Student: The target is an XdhC-CoxI domain-containing protein, with this sequence: MRDILPEIEKWQQEGEEIALATVVRASGSAPRPVGAKLAVTASGRMVGSVSGGCVEGAVFETAREVIKTGQPQLVHYGISDEMAWDVGLSCGGQIDVFIEKLV

The starting binder is a nanobody: QWQLVESGGGLVQAGGSLRLSCTASGFTFTDYLMGWYRQTAGNEREWVAFISDTGLTFYADSVKGRFTISRDNAKNTVYLQMNSLKPEDTAVYYCAAHFYGSNGATHWGQGTPVTVSS

How does it sit on the target?

Tutor: The structures and the effects on binding are all computed, and none has been tested experimentally. The nanobody lies mostly across the target's strands. Its L33, F50, L56 and F58 cover a largely nonpolar patch formed by target T22, V24, V34, L74 and F98. Target R25 forms salt bridges with binder D31 and D53 and a hydrogen bond with the backbone of binder T30. In the CDR3 loop, Y100 rests against target V24, R25 and D96, while the G101 backbone hydrogen-bonds to D96. Framework residues W47 and D61 meet target P72 and V103, respectively.

Student: How would you classify the effect on binding of G to Y at position 101?

Tutor: Predicted binding increases. Glycine offers only its backbone bond to target D96. Tyrosine instead lies against target R25 and hydrogen-bonds to it, and binder N103 gains a bond to the backbone of target H76. These additions plausibly explain the gain, and this becomes the working design.

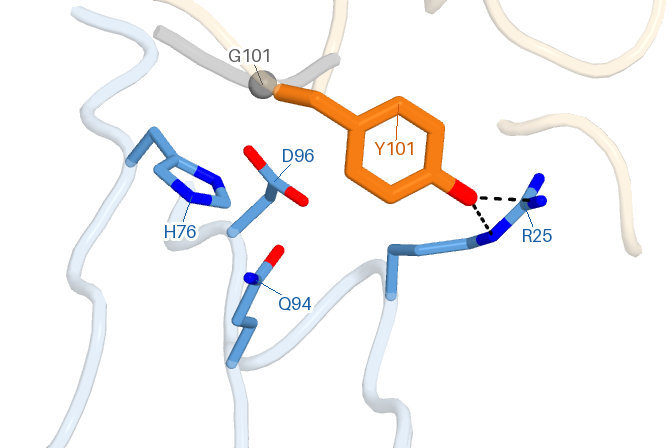
G to Y at position 101, with the old side chain gray, the new one orange, and target R25, H76, Q94 and D96 blue. Only one of the repeated predictions is pictured each time, with dashes for its possible hydrogen bonds; the description keeps to bonds found in a majority of the models.

Student: Judge L to A at position 33: does binding drop?

Tutor: Yes, it is predicted to drop sharply. This CDR1 leucine sits against target L74 and F98, and the alanine design has no reliable placement. A methyl group is probably too short to cover those nonpolar side chains.

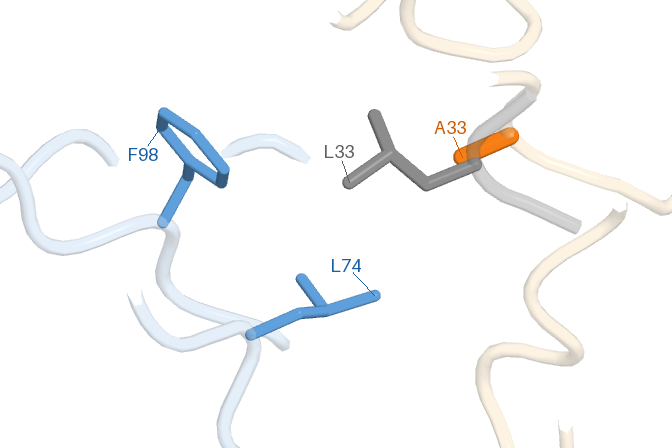
L to A at position 33, with target L74 and F98.

Student: Is F to L at position 99 an improvement?

Tutor: No, a large predicted regression, with no settled binding arrangement. Binder F99 only grazes target L74, so its contacts don't explain the loss.

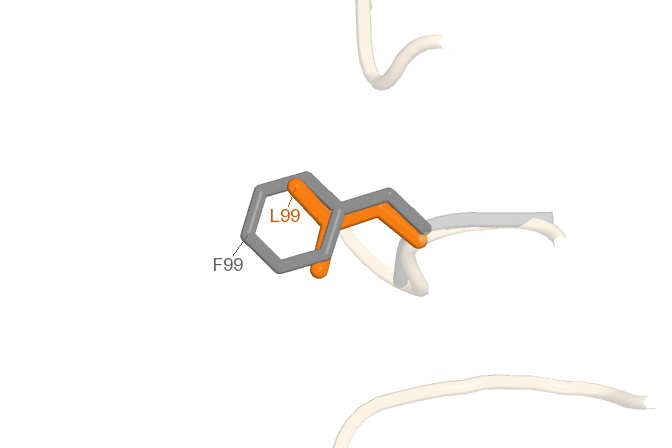
F to L at position 99, overlaid on the earlier pose, with no target residue near enough to draw.

Student: Does D to E at position 31 give better affinity than the working design has?

Tutor: No, far poorer predicted affinity. The CDR1 aspartate forms a salt bridge with target R25, while the glutamate design cannot be placed with confidence. The charge is the same, so the extra carbon may spoil the geometry.

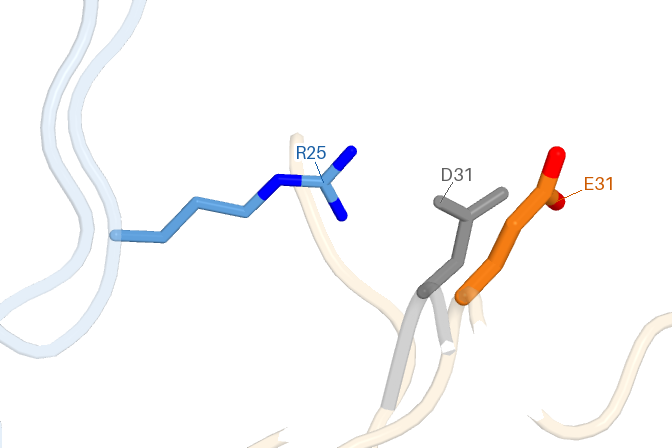
D to E at position 31, with target R25.

Student: With N to Q at position 103, does binding match, exceed or fall short of the working design's?

Tutor: It is expected to fall far short. Binder N103 hydrogen-bonds to the backbone of target H76, and glutamine leaves the complex uncertain. Its amide sits on a longer arm, which may fit this part of CDR3 poorly.

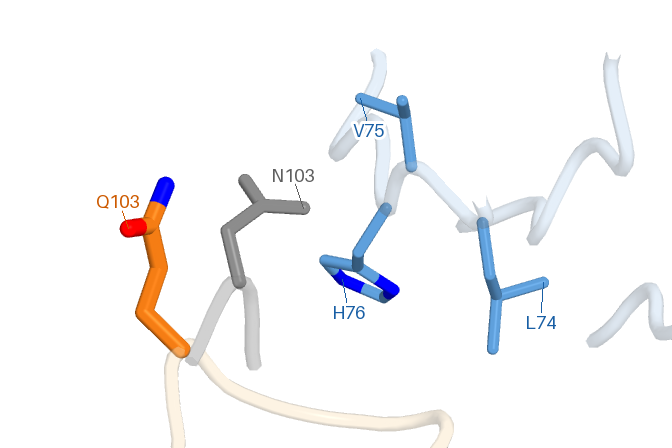
N to Q at position 103, overlaid on the earlier pose, with target L74, V75 and H76.

Student: What is the effect of T to H at position 30 together with S to I at position 52?

Tutor: Modelled binding decreases greatly. Beforehand, the T30 backbone bonds to target R25, and S52 in CDR2 just brushes target V24; afterward, no dependable pose emerges. Either larger side chain could crowd the interface, but the two effects can't be separated.

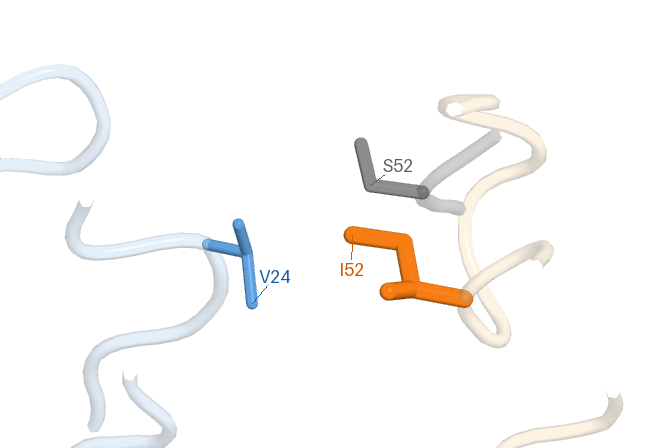
S to I at position 52, with target V24.

Student: Does binding drop with F to M at position 50?

Tutor: No, it is predicted to climb. Both side chains reach from CDR2 to target F98. With methionine, binder W47 also meets F98, S52 settles against target V24, and the Y101 backbone bonds to target D96, although binder Y100 leaves V24. A flexible chain replacing a rigid ring may let its neighbours seat better. The working design now carries M50 and Y101.

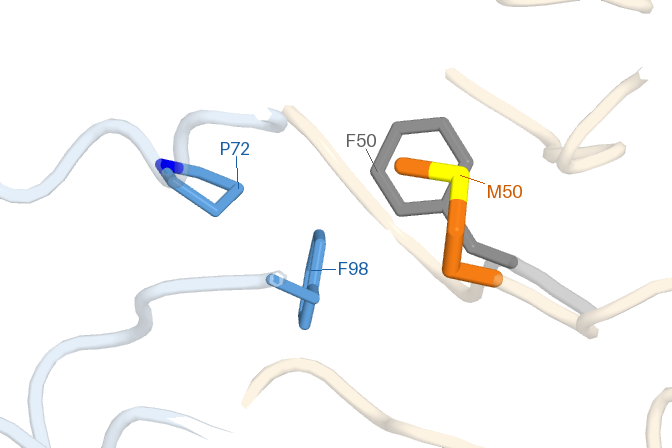
F to M at position 50, with target P72 and F98.

Student: Does Y to I at position 101 improve binding?

Tutor: No, the prediction is a severe regression. Tyrosine lies against target R25 and H76, hydrogen-bonds to R25, and reaches target D96 through its backbone. Isoleucine yields no trustworthy complex. It branches at the beta carbon, right beside the backbone, which may restrict the loop's shape.

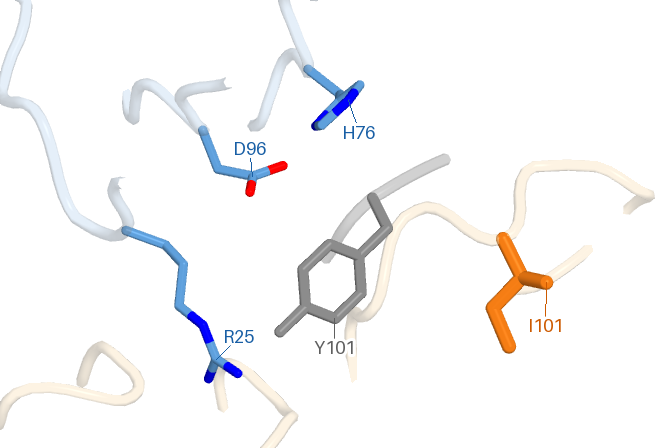
Y to I at position 101, overlaid on the earlier pose, with target R25, H76 and D96.

Student: Do M to R at position 50 and Y to R at position 59 together give better affinity?

Tutor: No, much poorer computed affinity, and the pose becomes uncertain. Binder M50 rests on target F98, while Y59, also in CDR2, hardly reaches target E100. Burying a charge against F98 is a likely cost, though neither swap appears alone.

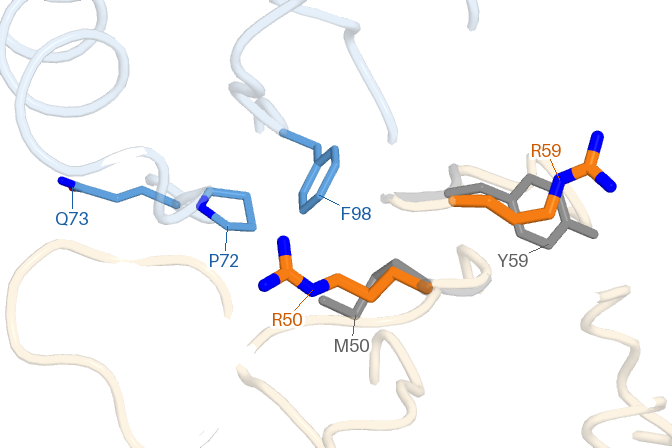
M to R at position 50 and Y to R at position 59, overlaid on the earlier pose, with target P72, Q73 and F98.

Student: Does Y to G at position 101 retain, exceed or fall short of the working design's binding?

Tutor: It roughly retains it, by prediction. Glycine keeps the backbone bond to target D96 but gives up the ring's contacts with R25 and H76. Binder D53 loses its salt bridge to R25, binder N103 leaves target V75, and binder Y100 trades target L74 for V24. The contacts don't explain why this costs so little, but with M50 present the tyrosine seems dispensable. With no gain, the working design keeps Y101.

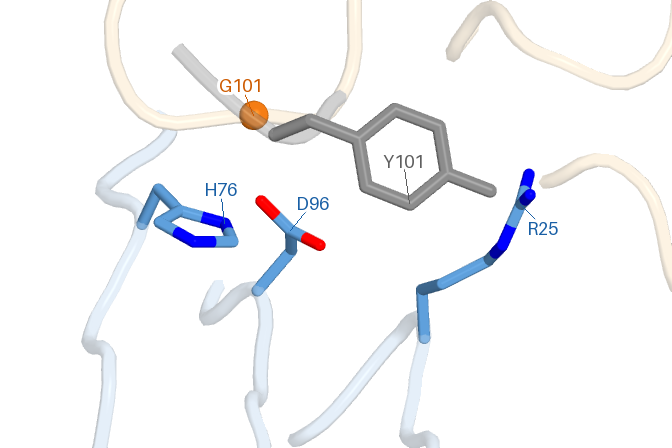
Y to G at position 101, with target R25, H76 and D96.

Student: How would you classify Y to T at position 101?

Tutor: As a large decrease in predicted binding. Tyrosine's contacts with target R25, H76 and D96 give way to an unresolved pose. Since glycine is tolerated, losing the ring can hardly be the whole cause. Threonine shares isoleucine's beta branch, suggesting that this shape is the trouble.

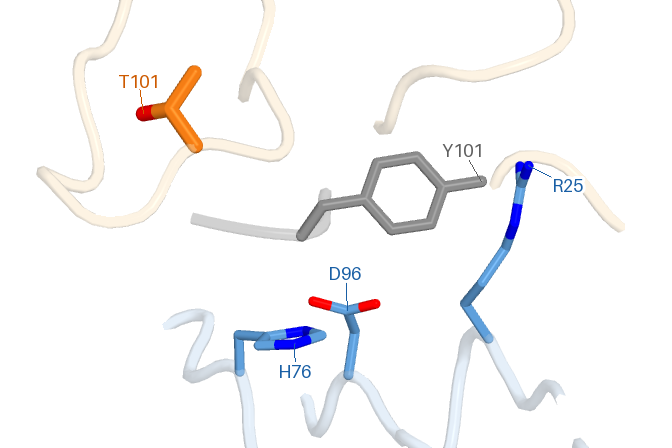
Y to T at position 101, overlaid on the earlier pose, with target R25, H76 and D96.

Student: Judge F to P at position 99 with Y to K at position 101: does binding drop?

Tutor: No, modelled binding climbs. Proline, like phenylalanine, only skims target L74. Lysine keeps the contact with target H76 and the backbone bond to D96 but not the contacts with R25, and binder N103 lets go of target V75 and H76. The contacts therefore don't account for the gain. Proline may steady the loop, and lysine avoids a beta branch, but neither can be credited alone. Both join M50 in the working design.

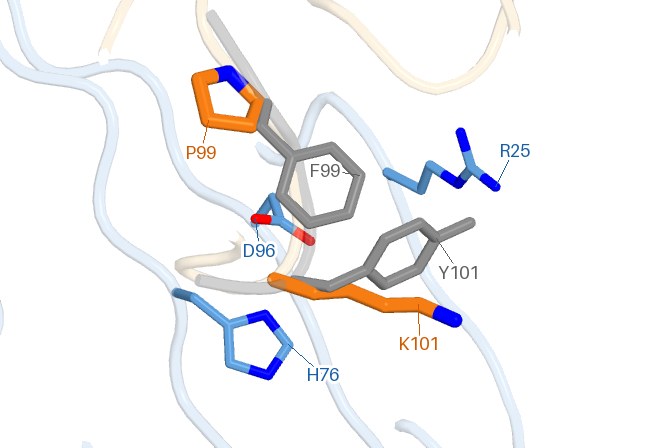
F to P at position 99 and Y to K at position 101, with target R25, H76 and D96.

Student: Is H to Q at position 98 an improvement?

Tutor: No, a predicted regression. This CDR3 histidine scarcely meets target L74, whereas glutamine rests against it, and binder Y100 regains target V24. Added contact need not mean a better design, and here it leaves the decline unexplained.

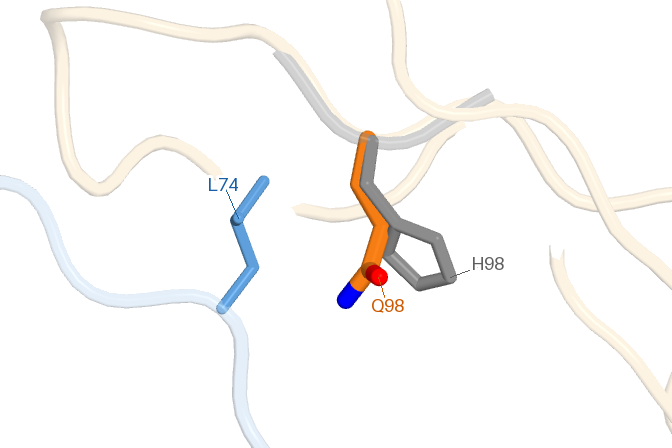
H to Q at position 98, with target L74.

Student: Does D to S at position 53 give better affinity?

Tutor: No, the expected affinity is far poorer, with no convincing placement. In the working design, this CDR2 aspartate only brushes target V24 and R25, so direct contact explains little. Its negative charge may still complement R25 at a distance, as neutral serine cannot.

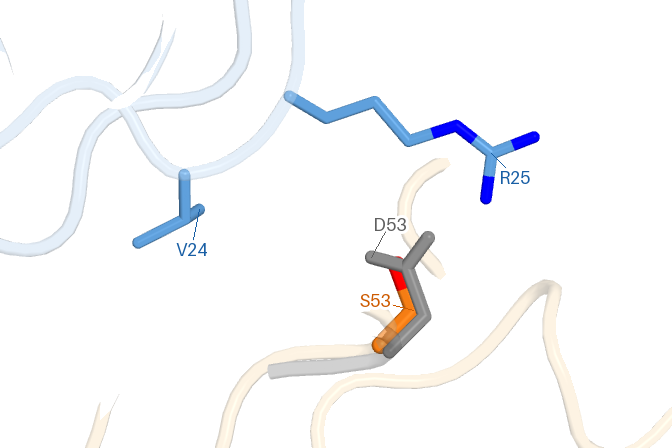
D to S at position 53, overlaid on the earlier pose, with target V24 and R25.

Student: How does Y to F at position 100, with K to G at position 101, compare with the working design?

Tutor: Its predicted binding falls far short. Phenylalanine stays against target R25 and D96 but exchanges L74 for V24. Glycine keeps the backbone bond to D96 and loses target H76. Binder L33 shifts from target F98 to V24, and binder N103 regains its bond to the H76 backbone. Glycine's earlier tolerance casts suspicion on the missing tyrosine hydroxyl, but the loop now contains P99, so either swap could be responsible.

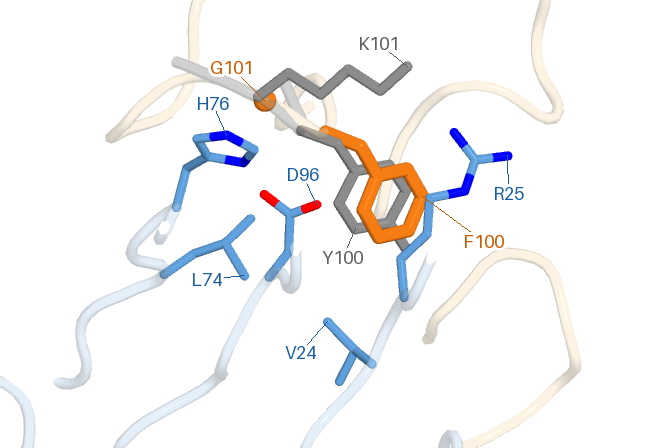
Y to F at position 100 and K to G at position 101, with target V24, R25, L74, H76 and D96.

Student: Classify D to Q at position 31 with H to W at position 98: is binding increased, decreased or unchanged?

Tutor: Decreased, in the prediction. Glutamine reduces the salt bridge with target R25 to a hydrogen bond. Tryptophan spreads over target P72, Q73 and L74, where histidine only grazes L74. Binder D61 gains a bond to the backbone of target V103, and binder Y100 meets target V24. The lost charge may outweigh these additions, or replacing histidine may itself be costly.

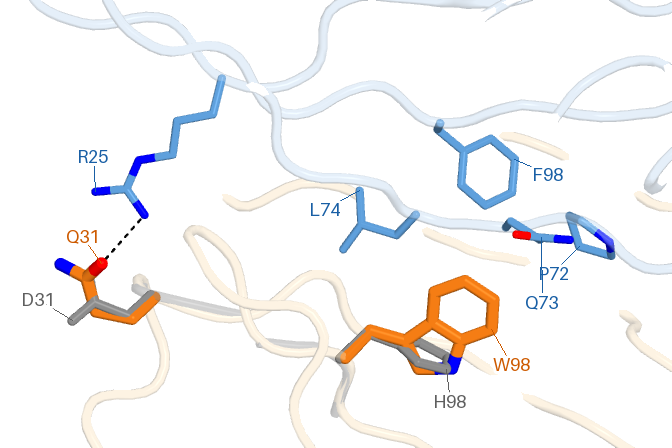
D to Q at position 31 and H to W at position 98, with target R25, P72, Q73, L74 and F98.

Student: Does binding drop with Y to N at position 100?

Tutor: Yes, predicted binding drops steeply. Tyrosine lies across target R25, L74 and D96, and the asparagine design finds no clear pose. A small amide probably cannot span the surface that the ring covers.

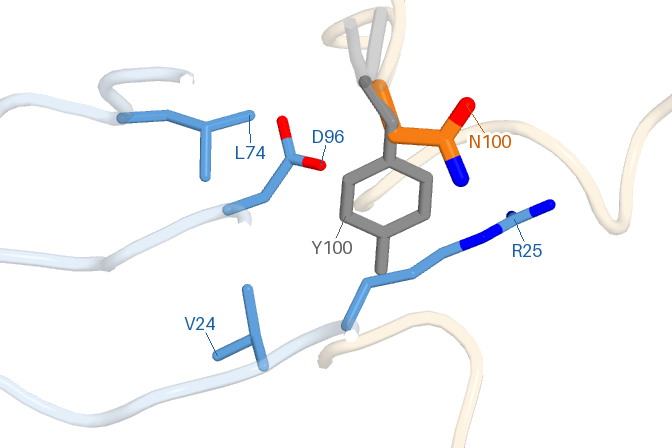
Y to N at position 100, overlaid on the earlier pose, with target V24, R25, L74 and D96.

Student: Which design comes out best overall?

Tutor: The one combining F to M at position 50, F to P at position 99 and G to K at position 101, relative to the start. It has a confidently modelled interface and is predicted to bind far better than the starting design.

Its sequence is: QWQLVESGGGLVQAGGSLRLSCTASGFTFTDYLMGWYRQTAGNEREWVAMISDTGLTFYADSVKGRFTISRDNAKNTVYLQMNSLKPEDTAVYYCAAHPYKSNGATHWGQGTPVTVSS

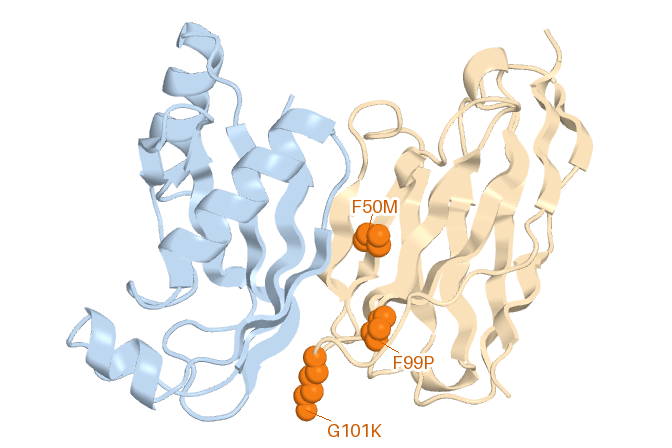
The whole final complex, with the target pale blue, the binder pale orange, and side chains that differ from the start as orange spheres.

Student: So what does this target want from a binder?

Tutor: The predictions favor nonpolar cover for the patch around target V24, L74 and F98: leucine at binder position 33 and flexible methionine at 50, alongside W47, L56 and F58. Around target R25, they favor aspartates at binder positions 31 and 53. In CDR3, they favor histidine at 98, tyrosine at 100, and proline at 99 paired with lysine at 101, whose backbone bonds to target D96.

They argue against shrinking binder L33 or Y100, lengthening D31 or N103, removing the charge at 53, and placing leucine at 99 or a beta-branched residue at 101. Arginines at 50 and 59, and bulkier residues at 30 and 52, are disfavored as pairs, with their separate effects unknown.